The target is a response regulator aspartate phosphatase from Bacillus proteolyticus, possibly just one domain of it.

Target sequence: MKRERIERGINICKQLGIEEYLHHFRILQALNDNVVASKLEIIILEGIEYFEKQEISEYTKEYQEQLAHKYFEEKNYLKSCEYFELSRKKNIFKKGDLNEETPS

Starting binder sequence: MSEALAAFLERMGMTEEEVRALFRERRERQQRRLVRRMKDTPEREIEKAGGEPDEEVKLIVELYRLMAEILQ

Modelled complex:
Amino acid sequence: MKRERIERGINICKQLGIEEYLHHFRILQALNDNVVASKLEIIILEGIEYFEKQEISEYTKEYQEQLAHKYFEEKNYLKSCEYFELSRKKNIFKKGDLNEETPS
Amino acid sequence: MSEALAAFLERMGMTEEEVRALFRERRERQQRRLVRRMKDTPEREIEKAGGEPDEEVKLIVELYRLMAEILQ
């Protein structure tokens, strides 16, 4: 069953310390559990935070598209549009500030 | 049709049916791409380790198999 396979994948990632794939499996877990878009958003944004820090921008676009799709399915077209537009932006040379106190 | 949906469709220049097909196609493409990347990981880990770690490599191969099975 998918649930058990996803849990096994999470455990292997933890055992091996493979944080990149751990985020992928946790997102798969949320998708397989059919969690609401707002919960999926939290999980995906945690992964995006990691991927951006590692400069793996391709995953960011793909997961933003998944969020756009999930919100579209829930008929939240405003958030669907926001994430779809984010996924179409060219990833830029410049940083996403994750843990920043605002400079003024 | 809600105003937000109408605005979305107008920006896309697409019908709602075309948007649904687009999302489905992109989800499938993303899944195939992710499976491909996980398949390549065992090869990289073997190369890094000089082809030695049987248990670690076995677990990495299992991750690939799990991902492929999950996405099917």

All structures and binding effects here are computed rather than measured, and they may be mistaken.

The first candidate carries R27M in the binder's second helix, where Arg27 only grazes the target's His69. What does trading its charge for a flexible, nonpolar side chain do?

Prediction: The candidate ranks about level with the start, which remains the working design. Met27 is just as marginal a neighbor to His69, so neither side chain seems to contribute much here.

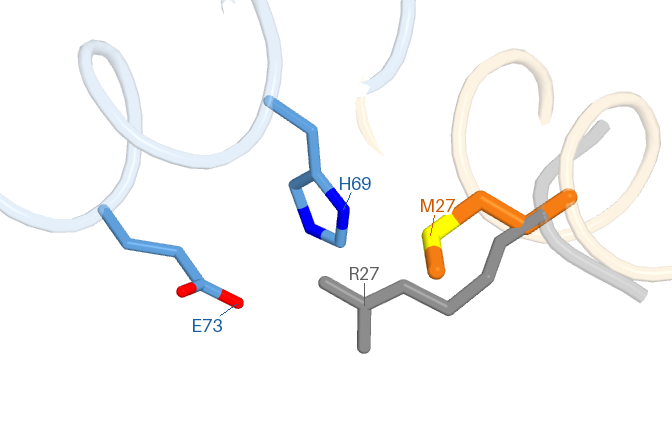
R27M near the target's His69 and Glu73, with the old side chain gray, the new one orange and target residues blue. The close-ups each come from a single predicted structure, whose polar contacts are dashed; a bond that most other predictions lack is treated as absent in the text.

In the binder's second helix, Gln30 lies against the target's Glu62 and Gln66, hydrogen bonding to the latter. In the third, Ile60 hardly reaches the target's Leu16. How does Q30L/I60L compare?

Prediction: This candidate is expected to be a much stronger binder and becomes the working design. Leu30 gives up the hydrogen bond but keeps both neighbors and adds the target's Tyr63, while Leu60 settles against Leu16. Better nonpolar packing probably explains the gain, though this pair alone cannot apportion the credit.

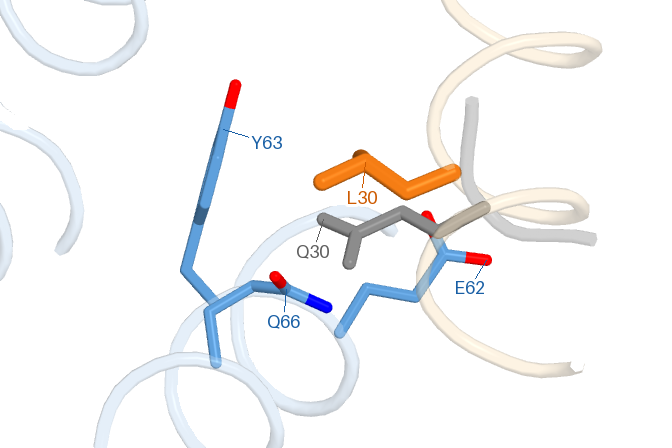
Q30L with the target's Glu62, Tyr63 and Gln66.

The binder's Arg26 forms a salt bridge with the target's Glu65, and its Ile70, near the end of the third helix, rests on the target's Arg5, Ile6 and Phe25. What follows from R26K/I70Q?

Prediction: The candidate ranks lower and is set aside. Lys26 preserves the salt bridge, but Gln70 retains only Ile6. Putting a polar amide on a largely nonpolar patch is the likelier cost, although the mutations come together.

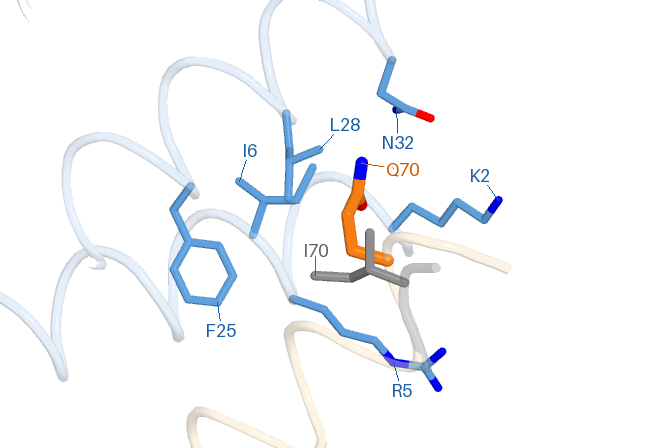
I70Q among the target's Arg5, Ile6 and Phe25.

Along the binder's second helix, Leu30 touches the target's Glu62, Tyr63 and Gln66, while Arg37 pairs with the target's Glu20 and leans on its Tyr21. Where does L30I/R37N land?

Prediction: It comes out far behind. Ile30 loses Gln66, and the short, neutral Asn37 exchanges its Glu20 and Tyr21 contacts for a hydrogen bond to the target's Tyr59. The binder's Thr41 also loses its hydrogen bond to Tyr21. Either mutation could be responsible for loosening this stretch.

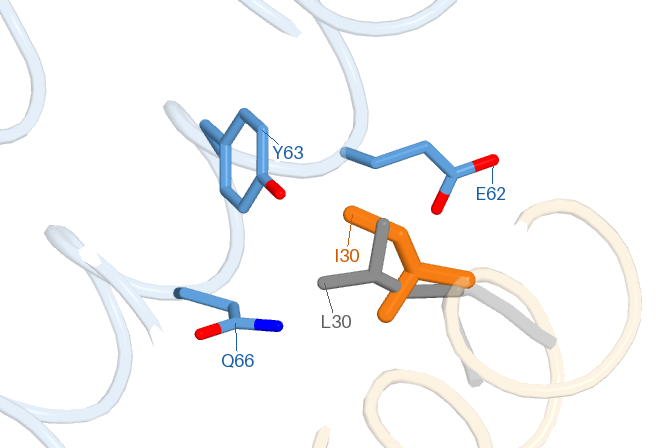
L30I beside the target's Glu62, Tyr63 and Gln66.

Leu63, in the binder's third helix, nestles among the target's Gly9, Ile12, Cys13, Tyr21 and Phe25. Does L63M suit this pocket?

Prediction: A weaker binder is expected, so Leu63 stays. Met63 reaches the target's Ile18 but leaves Gly9, and the binder's second helix loses some contacts. Glycine's lack of a side chain leaves a hollow that branched leucine may fill better than slender methionine.

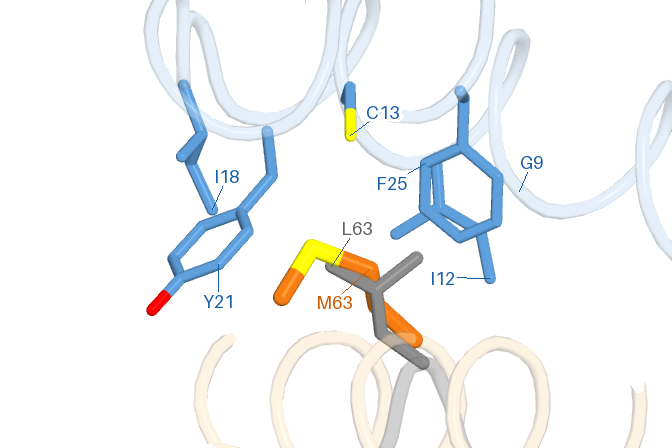
L63M with the target's Gly9, Ile12, Cys13, Ile18, Tyr21 and Phe25.

Phe8, in the binder's first helix, sits against the target's Phe72, Tyr77, Ser80 and Cys81. Glu56, in the third, touches the target's Leu16. What is the effect of F8W/E56A?

Prediction: The candidate ranks much lower. Trp8 keeps Phe72 and Cys81 and picks up the target's Phe84, but loses Tyr77 and Ser80. Ala56 scarcely reaches Leu16. The larger ring may fit poorly, the smaller side chain may leave a gap, or both.

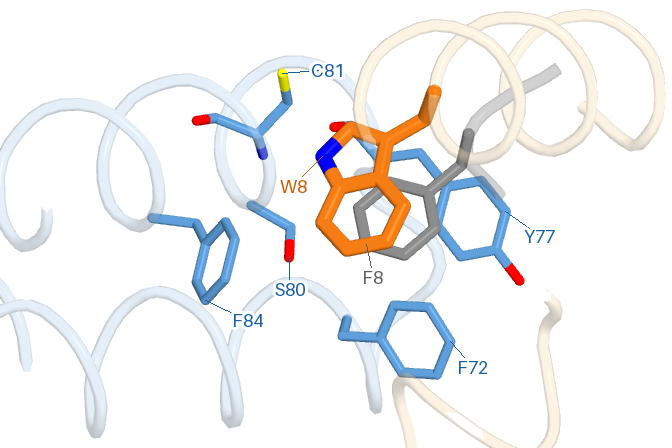
F8W with the target's Phe72, Tyr77, Ser80, Cys81 and Phe84.

Leu5, in the binder's first helix, contacts the target's Phe72 and Tyr77. The binder's Glu62, in its third helix, forms a salt bridge with the target's Arg8 and lies against its Ile12. How does L5F/E62S fare?

Prediction: It falls far behind the working design. Phe5 has the same aromatic partners as leucine, whereas Ser62 loses the salt bridge and only brushes Ile12. That makes serine the more evident suspect, though the bulk of phenylalanine could also matter.

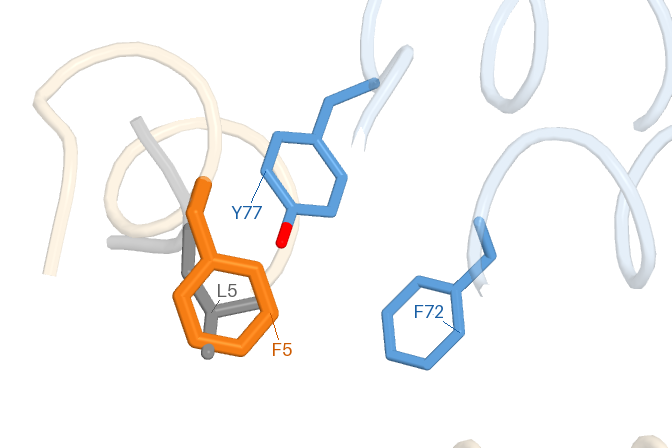
L5F next to the target's Phe72 and Tyr77.

L63E places a negative charge where the binder's Leu63 meets the target's Gly9, Ile12, Cys13, Tyr21 and Phe25, near the target's positive Arg8. How does the site respond?

Prediction: The candidate is expected to be a far weaker binder. Glu63 keeps only Ile12 and makes no salt bridge. Nearby, the binder's Leu59 loses its packing and its Glu62 parts from Arg8. A carboxylate is costly to remove from water, and this nonpolar pocket apparently offers little in return.

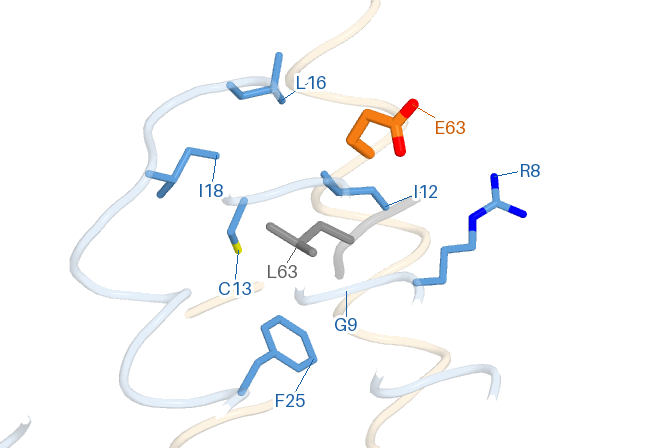
L63E with the target's Arg8, Gly9, Ile12, Cys13 and Phe25.

The binder's Leu60 rests against the target's Leu16. What happens when L60W puts a large aromatic ring there?

Prediction: The ranking is essentially unchanged, and Leu60 is kept. Trp60 holds Leu16 and extends to the target's Ile18 and Tyr21. There seems to be room for the ring, but the contacts do not explain why its extra reach brings no gain.

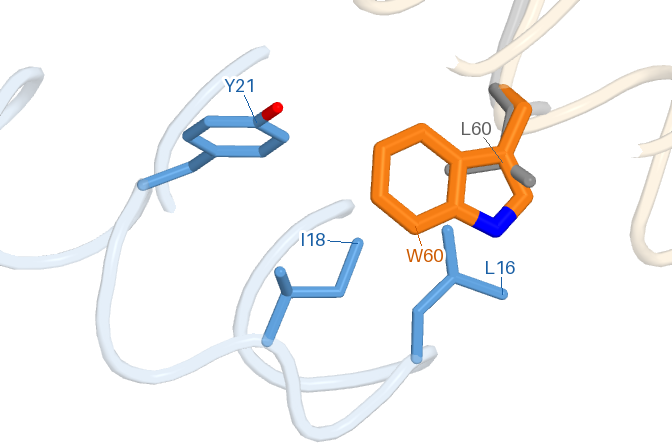
L60W with the target's Leu16, Ile18 and Tyr21.

I70L keeps the size and nonpolar character of the binder's Ile70, which touches the target's Arg5, Ile6 and Phe25. Does moving the branch point matter?

Prediction: The candidate comes out behind. Leu70 keeps Ile6 and Phe25 but loses Arg5, as glutamine did, and the binder's distant Thr41 loses its hydrogen bond to the target's Tyr21. Isoleucine's branch close to the backbone may be what suits this surface.

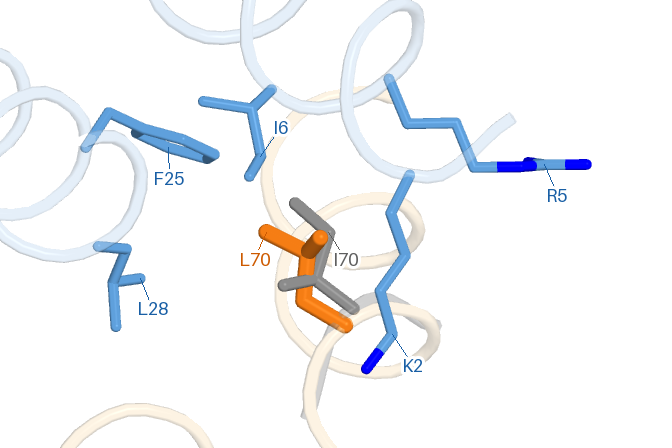
I70L with the target's Arg5, Ile6 and Phe25.

In the binder's second helix, Arg20 lies against the target's Phe72, and Arg26 pairs with the target's Glu65. What does R20K/R26F do?

Prediction: This candidate ranks lower. Lys20 makes only glancing contact with Phe72. Phe26 touches Glu65 and the target's Phe84 but cannot form a salt bridge. The new aromatic contact apparently fails to cover these losses.

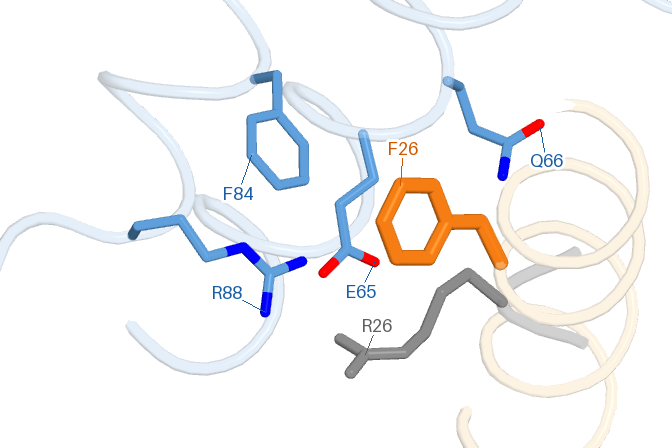
R26F among the target's Glu65, Gln66, Phe84 and Arg88.

The binder's Arg33, in its second helix, touches the target's Tyr59, forms a salt bridge with the target's Glu62 and hydrogen bonds to the backbone of its Glu58. The binder's Leu59, in the third helix, covers the target's Ile12 and Leu16. How does R33Y/L59S compare?

Prediction: A much weaker binder is expected. Tyr33 hydrogen bonds to Glu58 and touches Tyr59, but the salt bridge is gone. Ser59 loses Ile12, and the binder's neighboring Leu60 slips off Leu16. Lost charge pairing and lost nonpolar cover are both plausible causes.

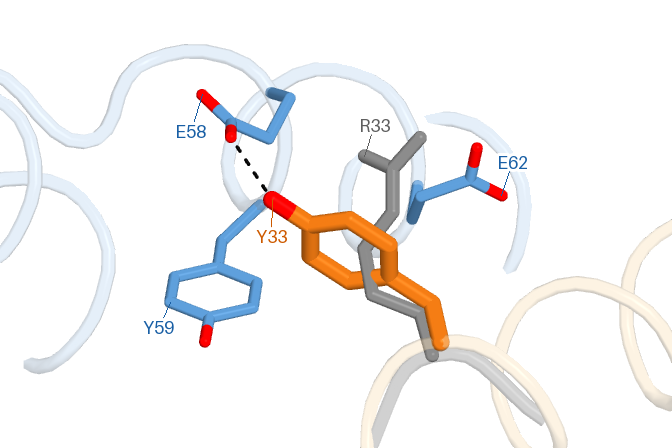
R33Y with the target's Glu58, Tyr59 and Glu62.

Leu34, in the binder's second helix, touches the target's His24 and Tyr59, while Lys58, in the third, has no lasting contact with the target. What comes of L34I/K58R?

Prediction: The candidate comes out ahead and becomes the working design. Ile34 keeps only His24, and Arg58 stays clear of the target. Elsewhere, the binder's Leu30 gains Tyr59 and its Ile70 gains the target's Leu28. The helices may seat better, but the contacts give no clear reason to credit either mutation.

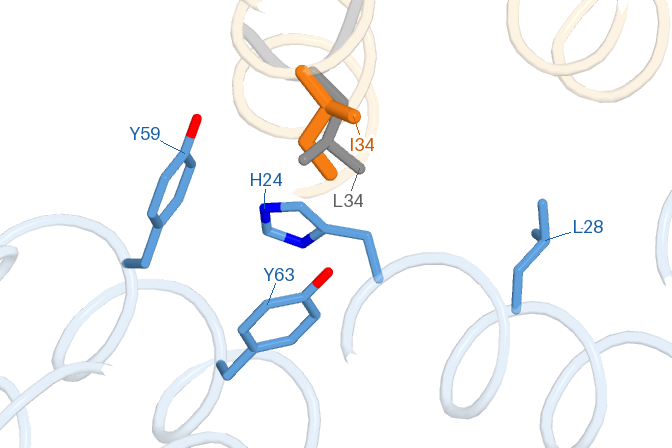
L34I with the target's His24, Leu28, Tyr59 and Tyr63.

Met12, in the binder's first helix, reaches the target's Phe84, and the binder's Lys48 makes no consistent target contact. Where does M12V/K48R rank?

Prediction: It ranks far lower. Val12 still touches Phe84, and Arg48 finds no partner. Some contacts appear and others vanish elsewhere, without accounting for so large a drop. Valine is shorter and less suited to helices than methionine, so the binder's own fold may suffer.

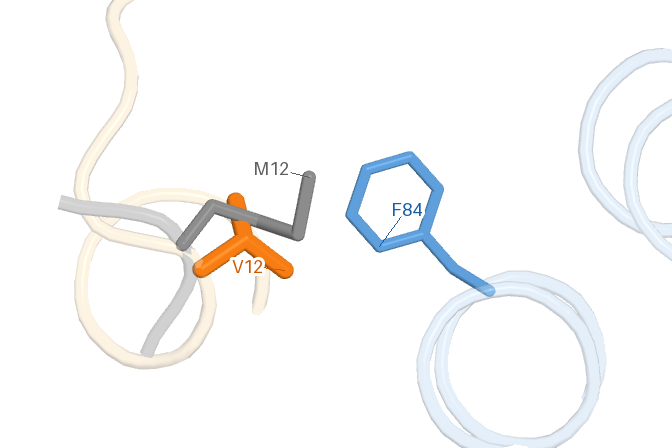
M12V beside the target's Phe84.

L60I returns the binder's Leu60, which lies against the target's Leu16, to the starting isoleucine. What does this reversal do on its own?

Prediction: The candidate is expected to be a weaker binder, so leucine stays. Ile60 only skims the target's Leu16 and Ile18. Leucine and tryptophan both reach Leu16 properly, which suggests that isoleucine carries its bulk too close to the backbone. It also suggests that I60L contributed to the earlier gain.

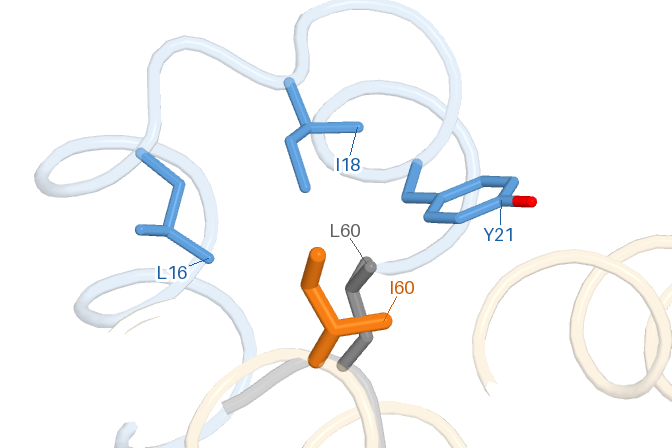
L60I with the target's Leu16, Ile18 and Tyr21.

Thr41, in the binder's second helix, hydrogen bonds to the target's Tyr21. How does T41D, which replaces its hydroxyl with a carboxylate, fare?

Prediction: It ranks higher and becomes the working design. Asp41 keeps the bond, and the binder's Arg37 gains a hydrogen bond to the same tyrosine. A charged carboxylate is a good acceptor for a tyrosine hydroxyl, and it may also help position Arg37, a helical turn away.

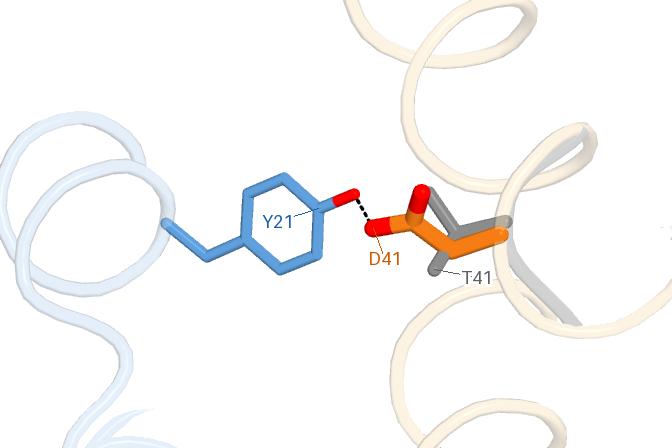
T41D beside the target's Tyr21.

In the binder's second helix, Leu22 touches the target's Phe84, and Leu30 contacts the target's Tyr59, Glu62, Tyr63 and Gln66. What is the result of L22R/L30M?

Prediction: The candidate comes out behind, and neither mutation is kept. Arg22 retains Phe84 and forms a salt bridge with the target's Glu65, but sits near the target's like-charged Arg88. Met30 loses Gln66, and the binder's Arg33 loses its salt bridge to the target's Glu62. Repulsion and poorer packing may together outweigh what is gained.

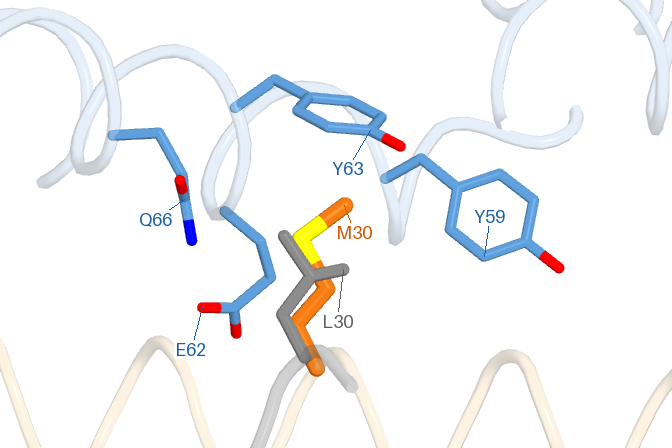
L30M with the target's Tyr59, Glu62, Tyr63 and Gln66.

The best design overall carries Q30L/L34I/T41D/K58R/I60L. It is expected to be a much stronger binder than the start, and its interface is modelled with confidence.

Final binder sequence: MSEALAAFLERMGMTEEEVRALFRERRERLQRRIVRRMKDDPEREIEKAGGEPDEEVRLLVELYRLMAEILQ

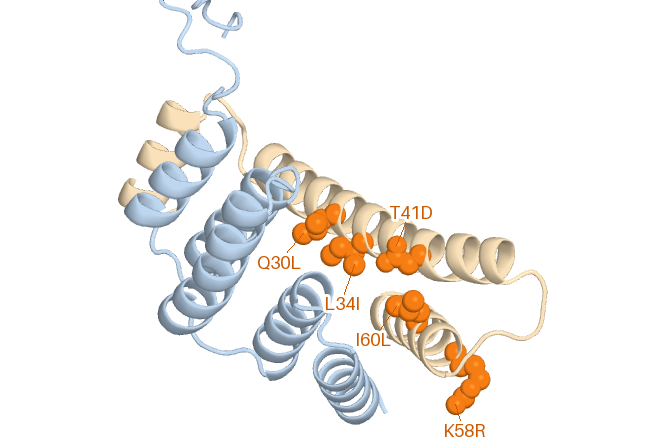
The final complex, with the target pale blue, the binder pale orange and side chains that differ from the start as orange spheres.

Against this target, the predictions favor well-fitted nonpolar side chains along the binder's third helix: leucine at 63 in the target's pocket around Gly9, Ile12 and Phe25, leucine at 60 against its Leu16, and isoleucine at 70 on its Arg5, Ile6 and Phe25. They also favor aspartate at binder position 41, facing the target's Tyr21. Each of these preferences has support from a single mutation.

Paired mutations give less certain support to the binder's Leu30 against the target's Tyr63 and Gln66, Ile34 by His24, Leu59 over Ile12, and Phe8 and Met12 on the aromatic patch of Phe72, Tyr77 and Phe84. The same caution applies to the salt bridges from the binder's Arg26, Arg33, Arg37 and Glu62 to the target's Glu65, Glu62, Glu20 and Arg8, respectively.

The predictions argue against burying a charge at binder position 63, and more tentatively against breaking those salt bridges or placing a positive charge near the target's Arg88. Extra bulk brings no predicted gain by itself, and even swaps between leucine and isoleucine deserve care, because their shapes suit different sites.